The target is an LEA type 2 family protein from a Gemmatimonadales bacterium.

Target sequence: MTRWLRARLLLGLGALGCAGLPGLPENPDIQLSRVVVRGLGVTGGNLDLVLDVRNPNQFDLRGTRLVAGFEVEDTHVGDVTYDNPYTVPRDGVTDVTLPLRFTWSGVGAAFRSLLGAGDIPYTMKGQATLTAVGTTINVPFTRRGRAPISRVRVSPIP

Starting minibinder: MSKKYKIVKELEYKGYLFIVAEDKDENGNKVYLVYIPYDGDKNRPLVYVMITPDDFLLLDSEVAKPFFDFLINAHERRKRKANQ

Predicted starting complex, target first:
């Protein structure tokens, strides 16, 4: 008896009271999918941080600004500001590419070692500014993990 | 073993010899390859960086030291794998 009453009460509390109300935008899921080395030079290099922005909402999100700091093993590599508009379709995903310039003198020895390793342990912190249905939200994010690194040139071993 | 590079400059840093070879990228633009020769063979890089002519002019400056440090680390990492 008690189990059935609790189940019905829980269902009645959570289910139909919110039907038809517009929901607040849910935060997108922002992840670093890969790091692309675009070029290396004598003073530093250029990276592309390819972000995967997933929109769980049933309406489009329009991004207007994205800022991120990028770290490798507790060493700051650089900061990026992305001001180009982008759209994340309802219930969809969009890639956003953040160009990052680094200098050899500005990064730590760990980063200099890891560029040739095939993947890189990272911490990325930032904020995305998004608009949905006339409402602007600011979404902070922090991601930690390992991302693959591509296009470091190596000579074939004979 | 059969590839010959157009070597245009040699540099020494921290006891390593660096070879600079002139080449062209896939669009025909002049570039330079910078590497440490493997096993004393100046035509045998284990890893190289392709740099622009503007970067080439910086190779003798103090600004290039951390870049050479990167190359040393990359060369030694690749060398350890080659010996496995």
């Amino acid at each position: 008896m008690t189990r059935w009453l609790r189940a019905r009460l829980l269902l009645g509390l959570g289910a139909l009271g919110c039907a038809g109300l517009p929901g607040l935008p849910e935060n997108p899921d922002i992840q670093l999918s890969r790091v692309v080395v675009r070029g290396l030079g004598v003073t530093g290099g250029n990276l592309d941080l390819v972000l995967d922005v997933r929109n769980p909402n049933q309406f489009d999100l329009r991004g207007t600004r994205l800022v991120a700091g990028f770290e490798v093993e507790d060493t700051h590599v650089g900061d990026v500001t992305y001001d180009n508009p982008y759209t994340v379709p309802r219930d969809g995903v969009t890639d956003v590419t953040l160009p990052l310039r680094f200098t050899w003198s500005g990064v730590g020895a760990a980063f200099r070692s890891l560029l040739g390793a095939g993947d890189i342990p990272y911490t990325m912190k930032g904020q995305a500014t998004l608009t949905a249905v006339g409402t602007t939200i600011n979404v902070p994010f922090t991601r930690r993990g390992r991302a693959p690194i591509s296009r470091v040139r190596v000579s074939p071993i004979p | 073993m059969s590839k010959k590079y157009k070597i245009v400059k040699e540099l020494e840093y921290k006891g390593y010899l660096f070879i600079v070879a002139e080449d062209k990228d896939e669009n025909g633009n002049k570039v330079y390859l910078v590497y440490i020769p493997y096993d004393g063979d100046k035509n045998r890089p284990l890893v190289y960086v392709m740099i622009t002519p503007d970067d080439f002019l910086l190779l003798d400056s103090e600004v290039a030291k951390p870049f050479f440090d990167f190359l040393i680390n990359a060369h030694e990492r690749r060398k350890r794998k080659a010996n496995q």

None of these binders was made or assayed, so all structures and outcomes are computed predictions.

The first design combined R44P and L46E in a binder loop with P66A and R77N in helix 2. Arg44, Pro66 and Arg77 had rested on target Pro158, Trp104 and Ala117 respectively, and Leu46 had shared a backbone hydrogen bond with target Ser155. The ranking was essentially unchanged, so the start remained the reference, the best design so far. Both loop contacts disappeared, while Ala66 added target Arg112 and Asn77 hydrogen-bonded to the backbone of target Gly116. Gains and losses may have cancelled.

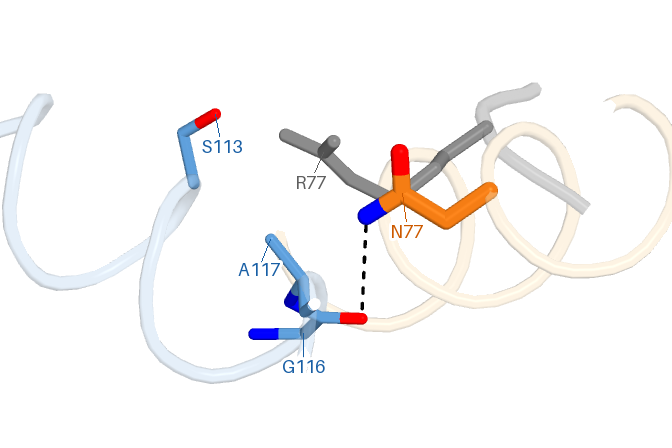
R77N near target Ser113, Gly116 and Ala117, with the old side chain gray, the new one orange and target residues blue. Here and below, any dashes link polar atoms that lie close in one sampled model; only those that persist from model to model count as bonds in the text.

F67M replaced a helix 2 ring that lay against target Gly41, Val42 and Trp104. The calculation strongly disfavored it. No reliable bound arrangement emerged, suggesting that flexible methionine could not substitute for a flat, rigid ring on this patch.

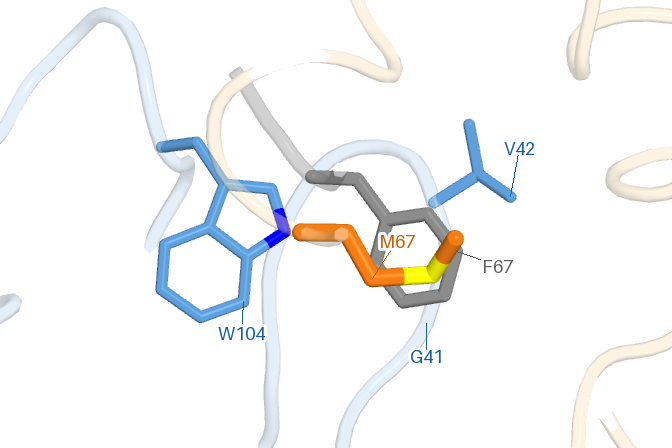
F67M beside target Gly41, Val42 and Trp104.

One helical turn along, F70D changed the residue touching target Leu40, Trp104 and Leu115. This design ranked far worse and could not be placed confidently on the target. Aspartate probably removed hydrophobic packing while putting a charge among nonpolar side chains.

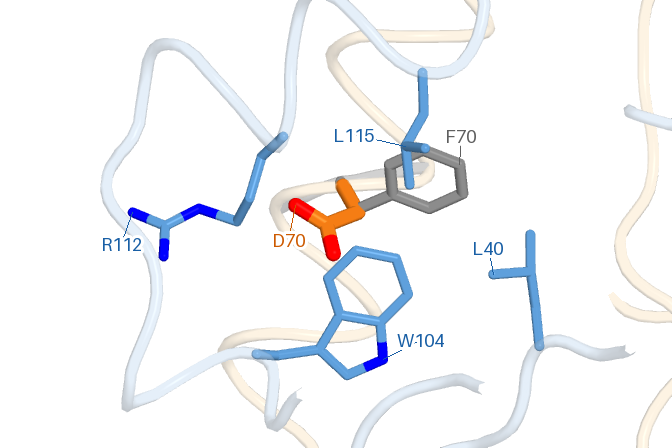
F70D laid onto the reference pose, with target Leu40, Trp104, Arg112 and Leu115.

P45G, I51Q, L59F and F67Y came together. Loop residue Pro45 had grazed target Ser155, while Ile51 in strand 4, Leu59 in helix 1 and Phe67 had all met target Val42. The set was predicted to impair binding severely, and the model found no convincing complex. Disturbing three neighbors of the same valine may have been too much, though no single change could be blamed.

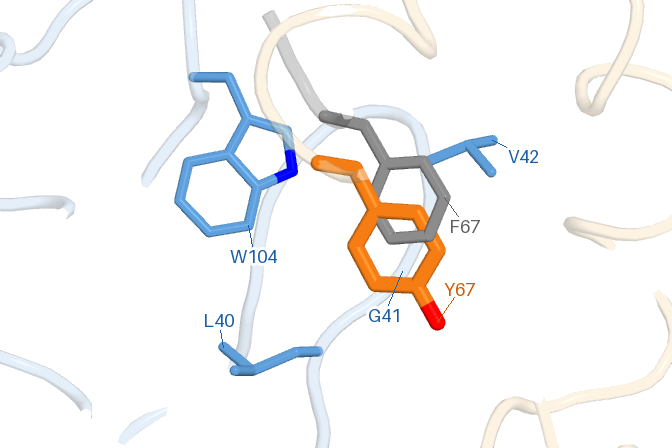
F67Y with target Leu40, Gly41, Val42 and Trp104.

I51F alone enlarged the strand 4 side chain resting on target Val42. By the model, this design was much less likely to bind. Its placement was uncertain, perhaps because the ring did not fit the space that isoleucine had filled.

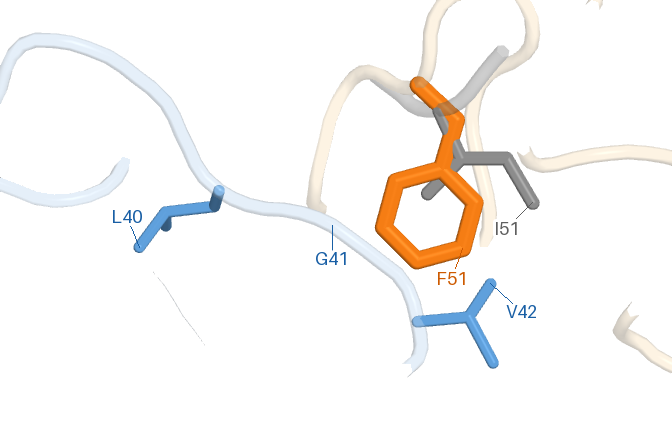
I51F next to target Leu40, Gly41 and Val42.

I51S put a small polar residue at that same contact with target Val42. It ranked worse, though less drastically than the phenylalanine variant. Serine hardly reached the valine. Together, the two results suggested that position 51 needed a medium-sized hydrophobic group, with excess bulk costing more than a gap.

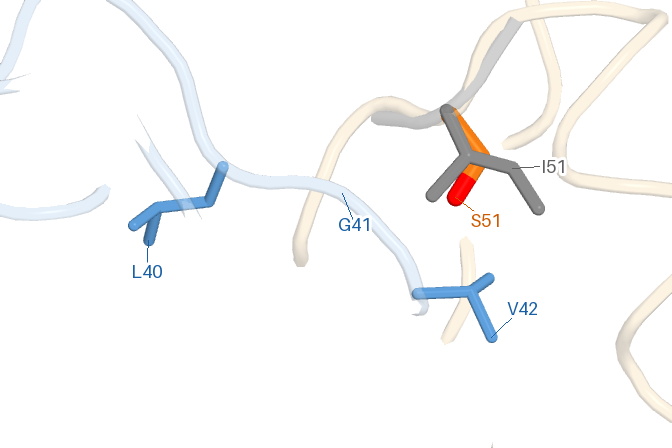
I51S next to target Leu40, Gly41 and Val42.

F70Y added a hydroxyl to the ring contacting target Leu40, Trp104 and Leu115. The modelled interface improved, and this design became the reference. Tyr70 kept those contacts and hydrogen-bonded to target Arg151. Elsewhere, binder Thr52 met target Pro156 and binder Asp69 met target Arg112. Tyrosine plausibly suited the site because its ring covered the hydrophobic patch while its tip reached a polar neighbor.

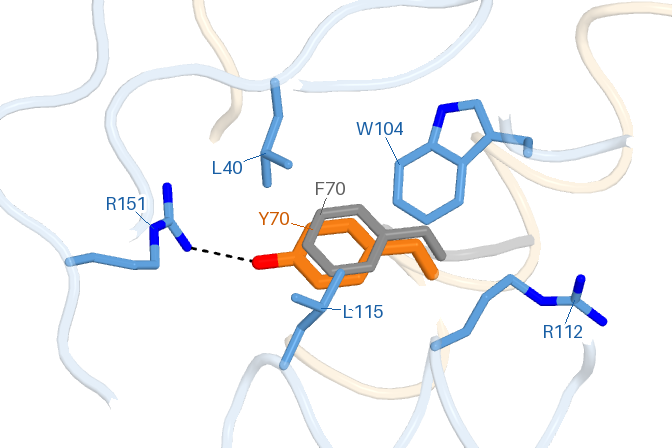
F70Y among target Leu40, Trp104, Arg112, Leu115 and Arg151.

The next design carried E26P, Y48F, I51K and the reversal Y70F. In the binder's loops, Glu26 had formed a salt bridge with target Arg153 and Tyr48 had brushed target Arg151. Ile51 had sat on target Val42, and Tyr70 had bonded to Arg151. The modelled interface deteriorated sharply. The binder shifted, positions 26 and 48 lost steady contact, and Lys51 only skimmed target Arg38. Phe70 kept just Trp104 and Leu115, and packing against target Pro156 was lost. Lysine at a hydrophobic position was a likely contributor, but its effect was not isolated.

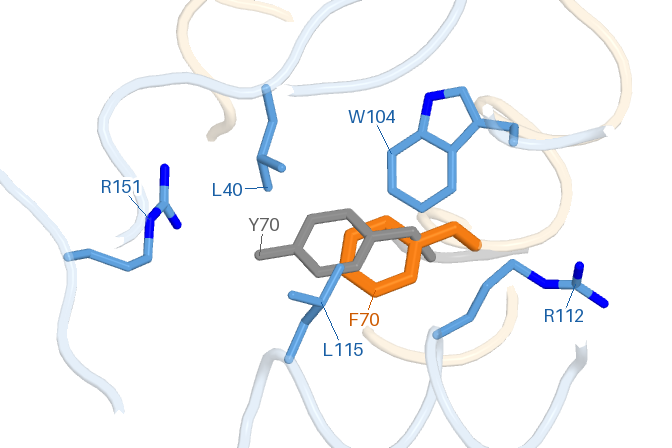
Y70F with target Leu40, Trp104, Arg112, Leu115 and Arg151.

P66G and R77F both altered helix 2. In the reference, Pro66 touched target Trp104 and Arg112, while Arg77 lay on target Gly116 and hydrogen-bonded to the backbone of target Ser113. The calculation favored the pair, and both were carried forward. Gly66 made only light contact, whereas Phe77 covered target Ala117 and Gly118, whose minimal side chains can let a ring approach the backbone. Binder Tyr70 gained target Gly116, and binder Asn73 gained Ser113. That packing apparently outweighed binder Arg78 nearing the like charge of target Arg151, along with binder Val31 and Asp69 leaving target Pro156 and Arg112. Neither change could be credited alone.

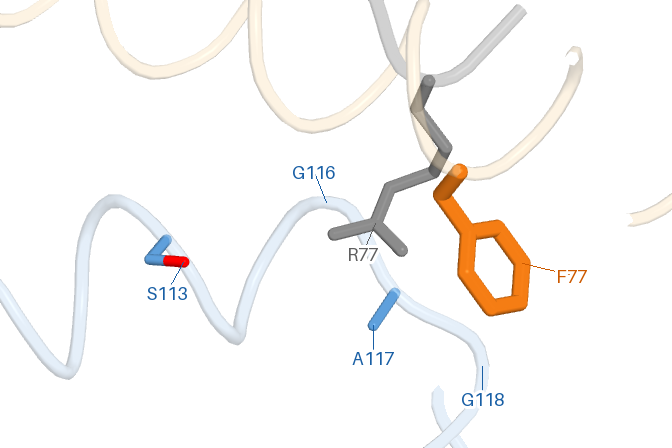
R77F alongside target Ser113, Gly116, Ala117 and Gly118.

A74G removed a helix 2 methyl group that had only grazed target Gly116. The design ranked far worse. Gly74 made no lasting contact, and binder Tyr70, Asn73 and Phe77 lost target Gly116, Ser113 and Ala117 respectively. Glycine tends to destabilize helices, so it may have loosened the segment presenting those side chains.

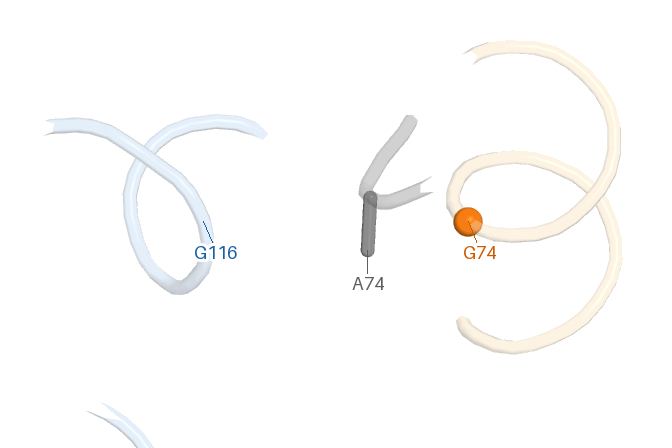
A74G opposite target Gly116.

Another design combined Y5H, E26F, F67I and Y70K. Loop residue Tyr5 had no steady partner, Glu26 now lightly touched target Arg153, and the rings at 67 and 70 shared target Trp104. Binding was predicted to suffer greatly, with no dependable complex to inspect. Losing both rings was the likeliest cause, given the earlier single changes at those positions.

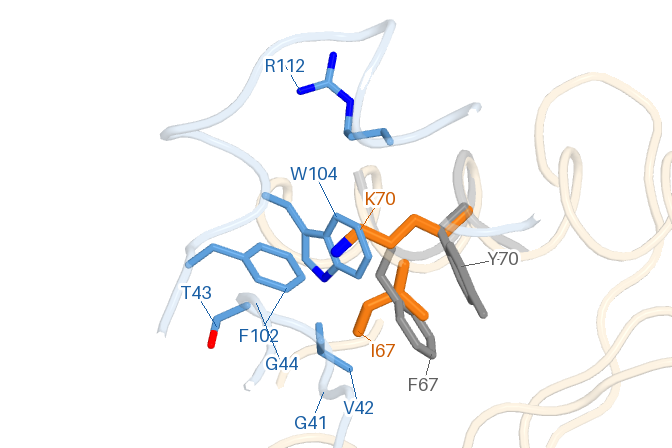
Y70K and F67I laid onto the reference pose, with target Gly41, Val42, Thr43, Gly44, Phe102, Trp104 and Arg112.

E26K, V49F, L58V and L59E followed. Val49 in strand 4 had packed against target Leu40, and Leu59 against target Val42. Glu26 had been marginally in contact with target Arg153, as had helix 1 residue Leu58 with target Val42 and Thr43. This combination was heavily disfavored by the calculation, leaving the binder's position unresolved. Crowding at 49, a charge beside the valine and repulsion between Lys26 and the arginine were all possible reasons.

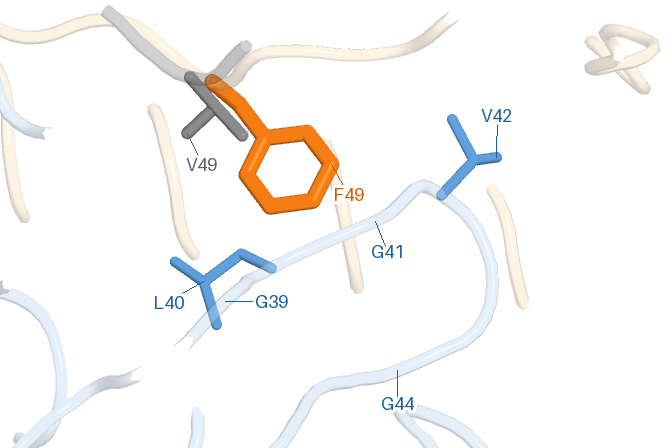
V49F laid onto the reference pose, with target Gly39, Leu40, Gly41, Val42 and Gly44.

D55S, D60E, F77W and A82L were tried as a set. Asp55 in helix 1 had touched target Gly41 and Val42, hydrogen-bonding to the latter's backbone, and Phe77 had covered target Ala117 and Gly118. Asp60 in a loop and Ala82 in helix 2 had no stable contacts. The set was predicted to improve binding and became the reference. Ser55 bonded to the backbones of target Val42 and Ile157, and binder Thr52 gained target Ile157 and Pro158. Trp77 kept the same partners, while Glu60 and Leu82 stayed off the interface. Target Arg151 lost both its hydrogen bond to binder Tyr70 and its unfavorable closeness to binder Arg78. The smaller serine may have let the target's C-terminal tail settle closer, although it was never tested alone.

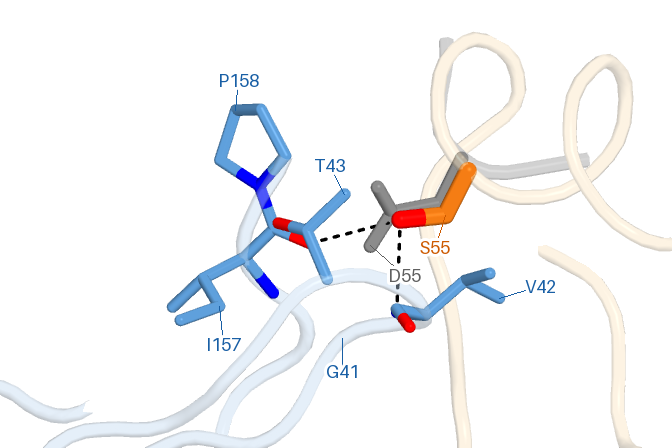
D55S with target Gly41, Val42, Thr43, Ile157 and Pro158.

M50E and N73D were then paired with the reversals S55D and Y70F. Met50 in strand 4 had rested on target Pro156, and Asn73 on target Ser113. Ser55 had bridged target Val42 and Ile157, and Tyr70 had covered the patch around target Leu115. The model judged binding much less likely. In a shifted pose, Asp73 formed a salt bridge with target Arg112 and a hydrogen bond with Ser113, and Phe70 exchanged target Gly116 for Arg112. However, Glu50 left Pro156, Asp55 lacked the bond to Ile157, and binder Thr52 lost the target's tail. The salt bridge and other new contacts apparently could not repay those losses.

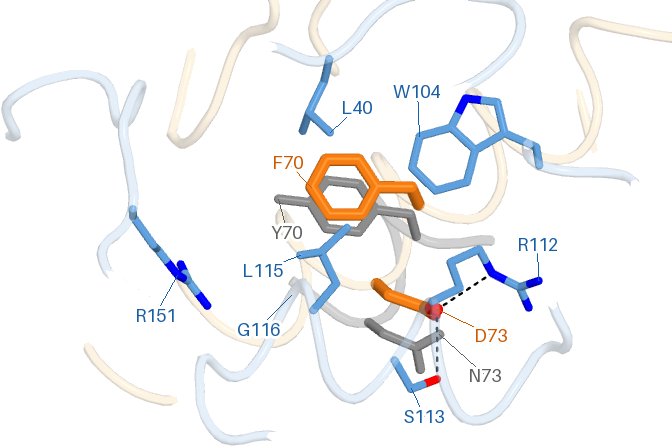
Y70F and N73D with target Leu40, Trp104, Arg112, Ser113, Leu115, Gly116 and Arg151.

L58F and G66N enlarged two lightly engaged residues: Leu58 had skimmed target Val42 and Thr43, and Gly66 target Trp104 and Arg112. The modelled interface deteriorated. Asn66 made fuller contact with both partners, but Phe58 only brushed Val42. Binder Ser55 lost its hydrogen bonds to the target backbone, and binder Thr52 lost target Pro158. Added bulk at either position may have nudged helix 1 out of place.

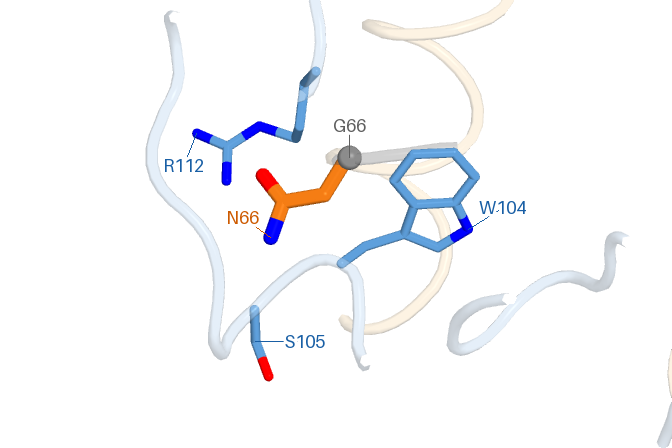
G66N near target Trp104, Ser105 and Arg112.

The best design overall carried D55S, D60E, P66G, F70Y, R77W and A82L. It ranked far better than the start, and its interface was predicted with confidence.

Final sequence: MSKKYKIVKELEYKGYLFIVAEDKDENGNKVYLVYIPYDGDKNRPLVYVMITPDSFLLLESEVAKGFFDYLINAHEWRKRKLNQ

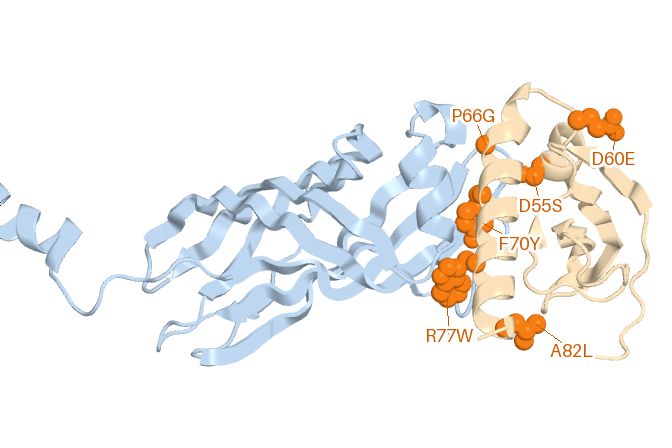
The whole final complex, with the target pale blue, the binder pale orange and side chains that differ from the start as orange spheres.

Overall, the predictions favored a closely fitted hydrophobic center. Binder Val49, Ile51 and Leu59 supplied aliphatic side chains against target Leu40 and Val42, while rings at 67 and 70 shared target Trp104. Single changes supported isoleucine at 51, phenylalanine at 67, tyrosine at 70 and alanine over glycine at 74. The tyrosine's hydrogen bond to target Arg151 appeared dispensable, since the best design lacked it.

Around that center, the evidence came from combined changes and was less certain. The favored designs had an aromatic residue at 77 over target Ala117 and Gly118, glycine at 66, and serine at 55 bonding to the target backbone. They also kept binder Met50 and Thr52 on the target's tail, Asn73 on target Ser113 and Glu26 near target Arg153. The predictions argued against putting charge or extra bulk around target Val42, removing either central ring, or trading the tail contacts for a peripheral salt bridge.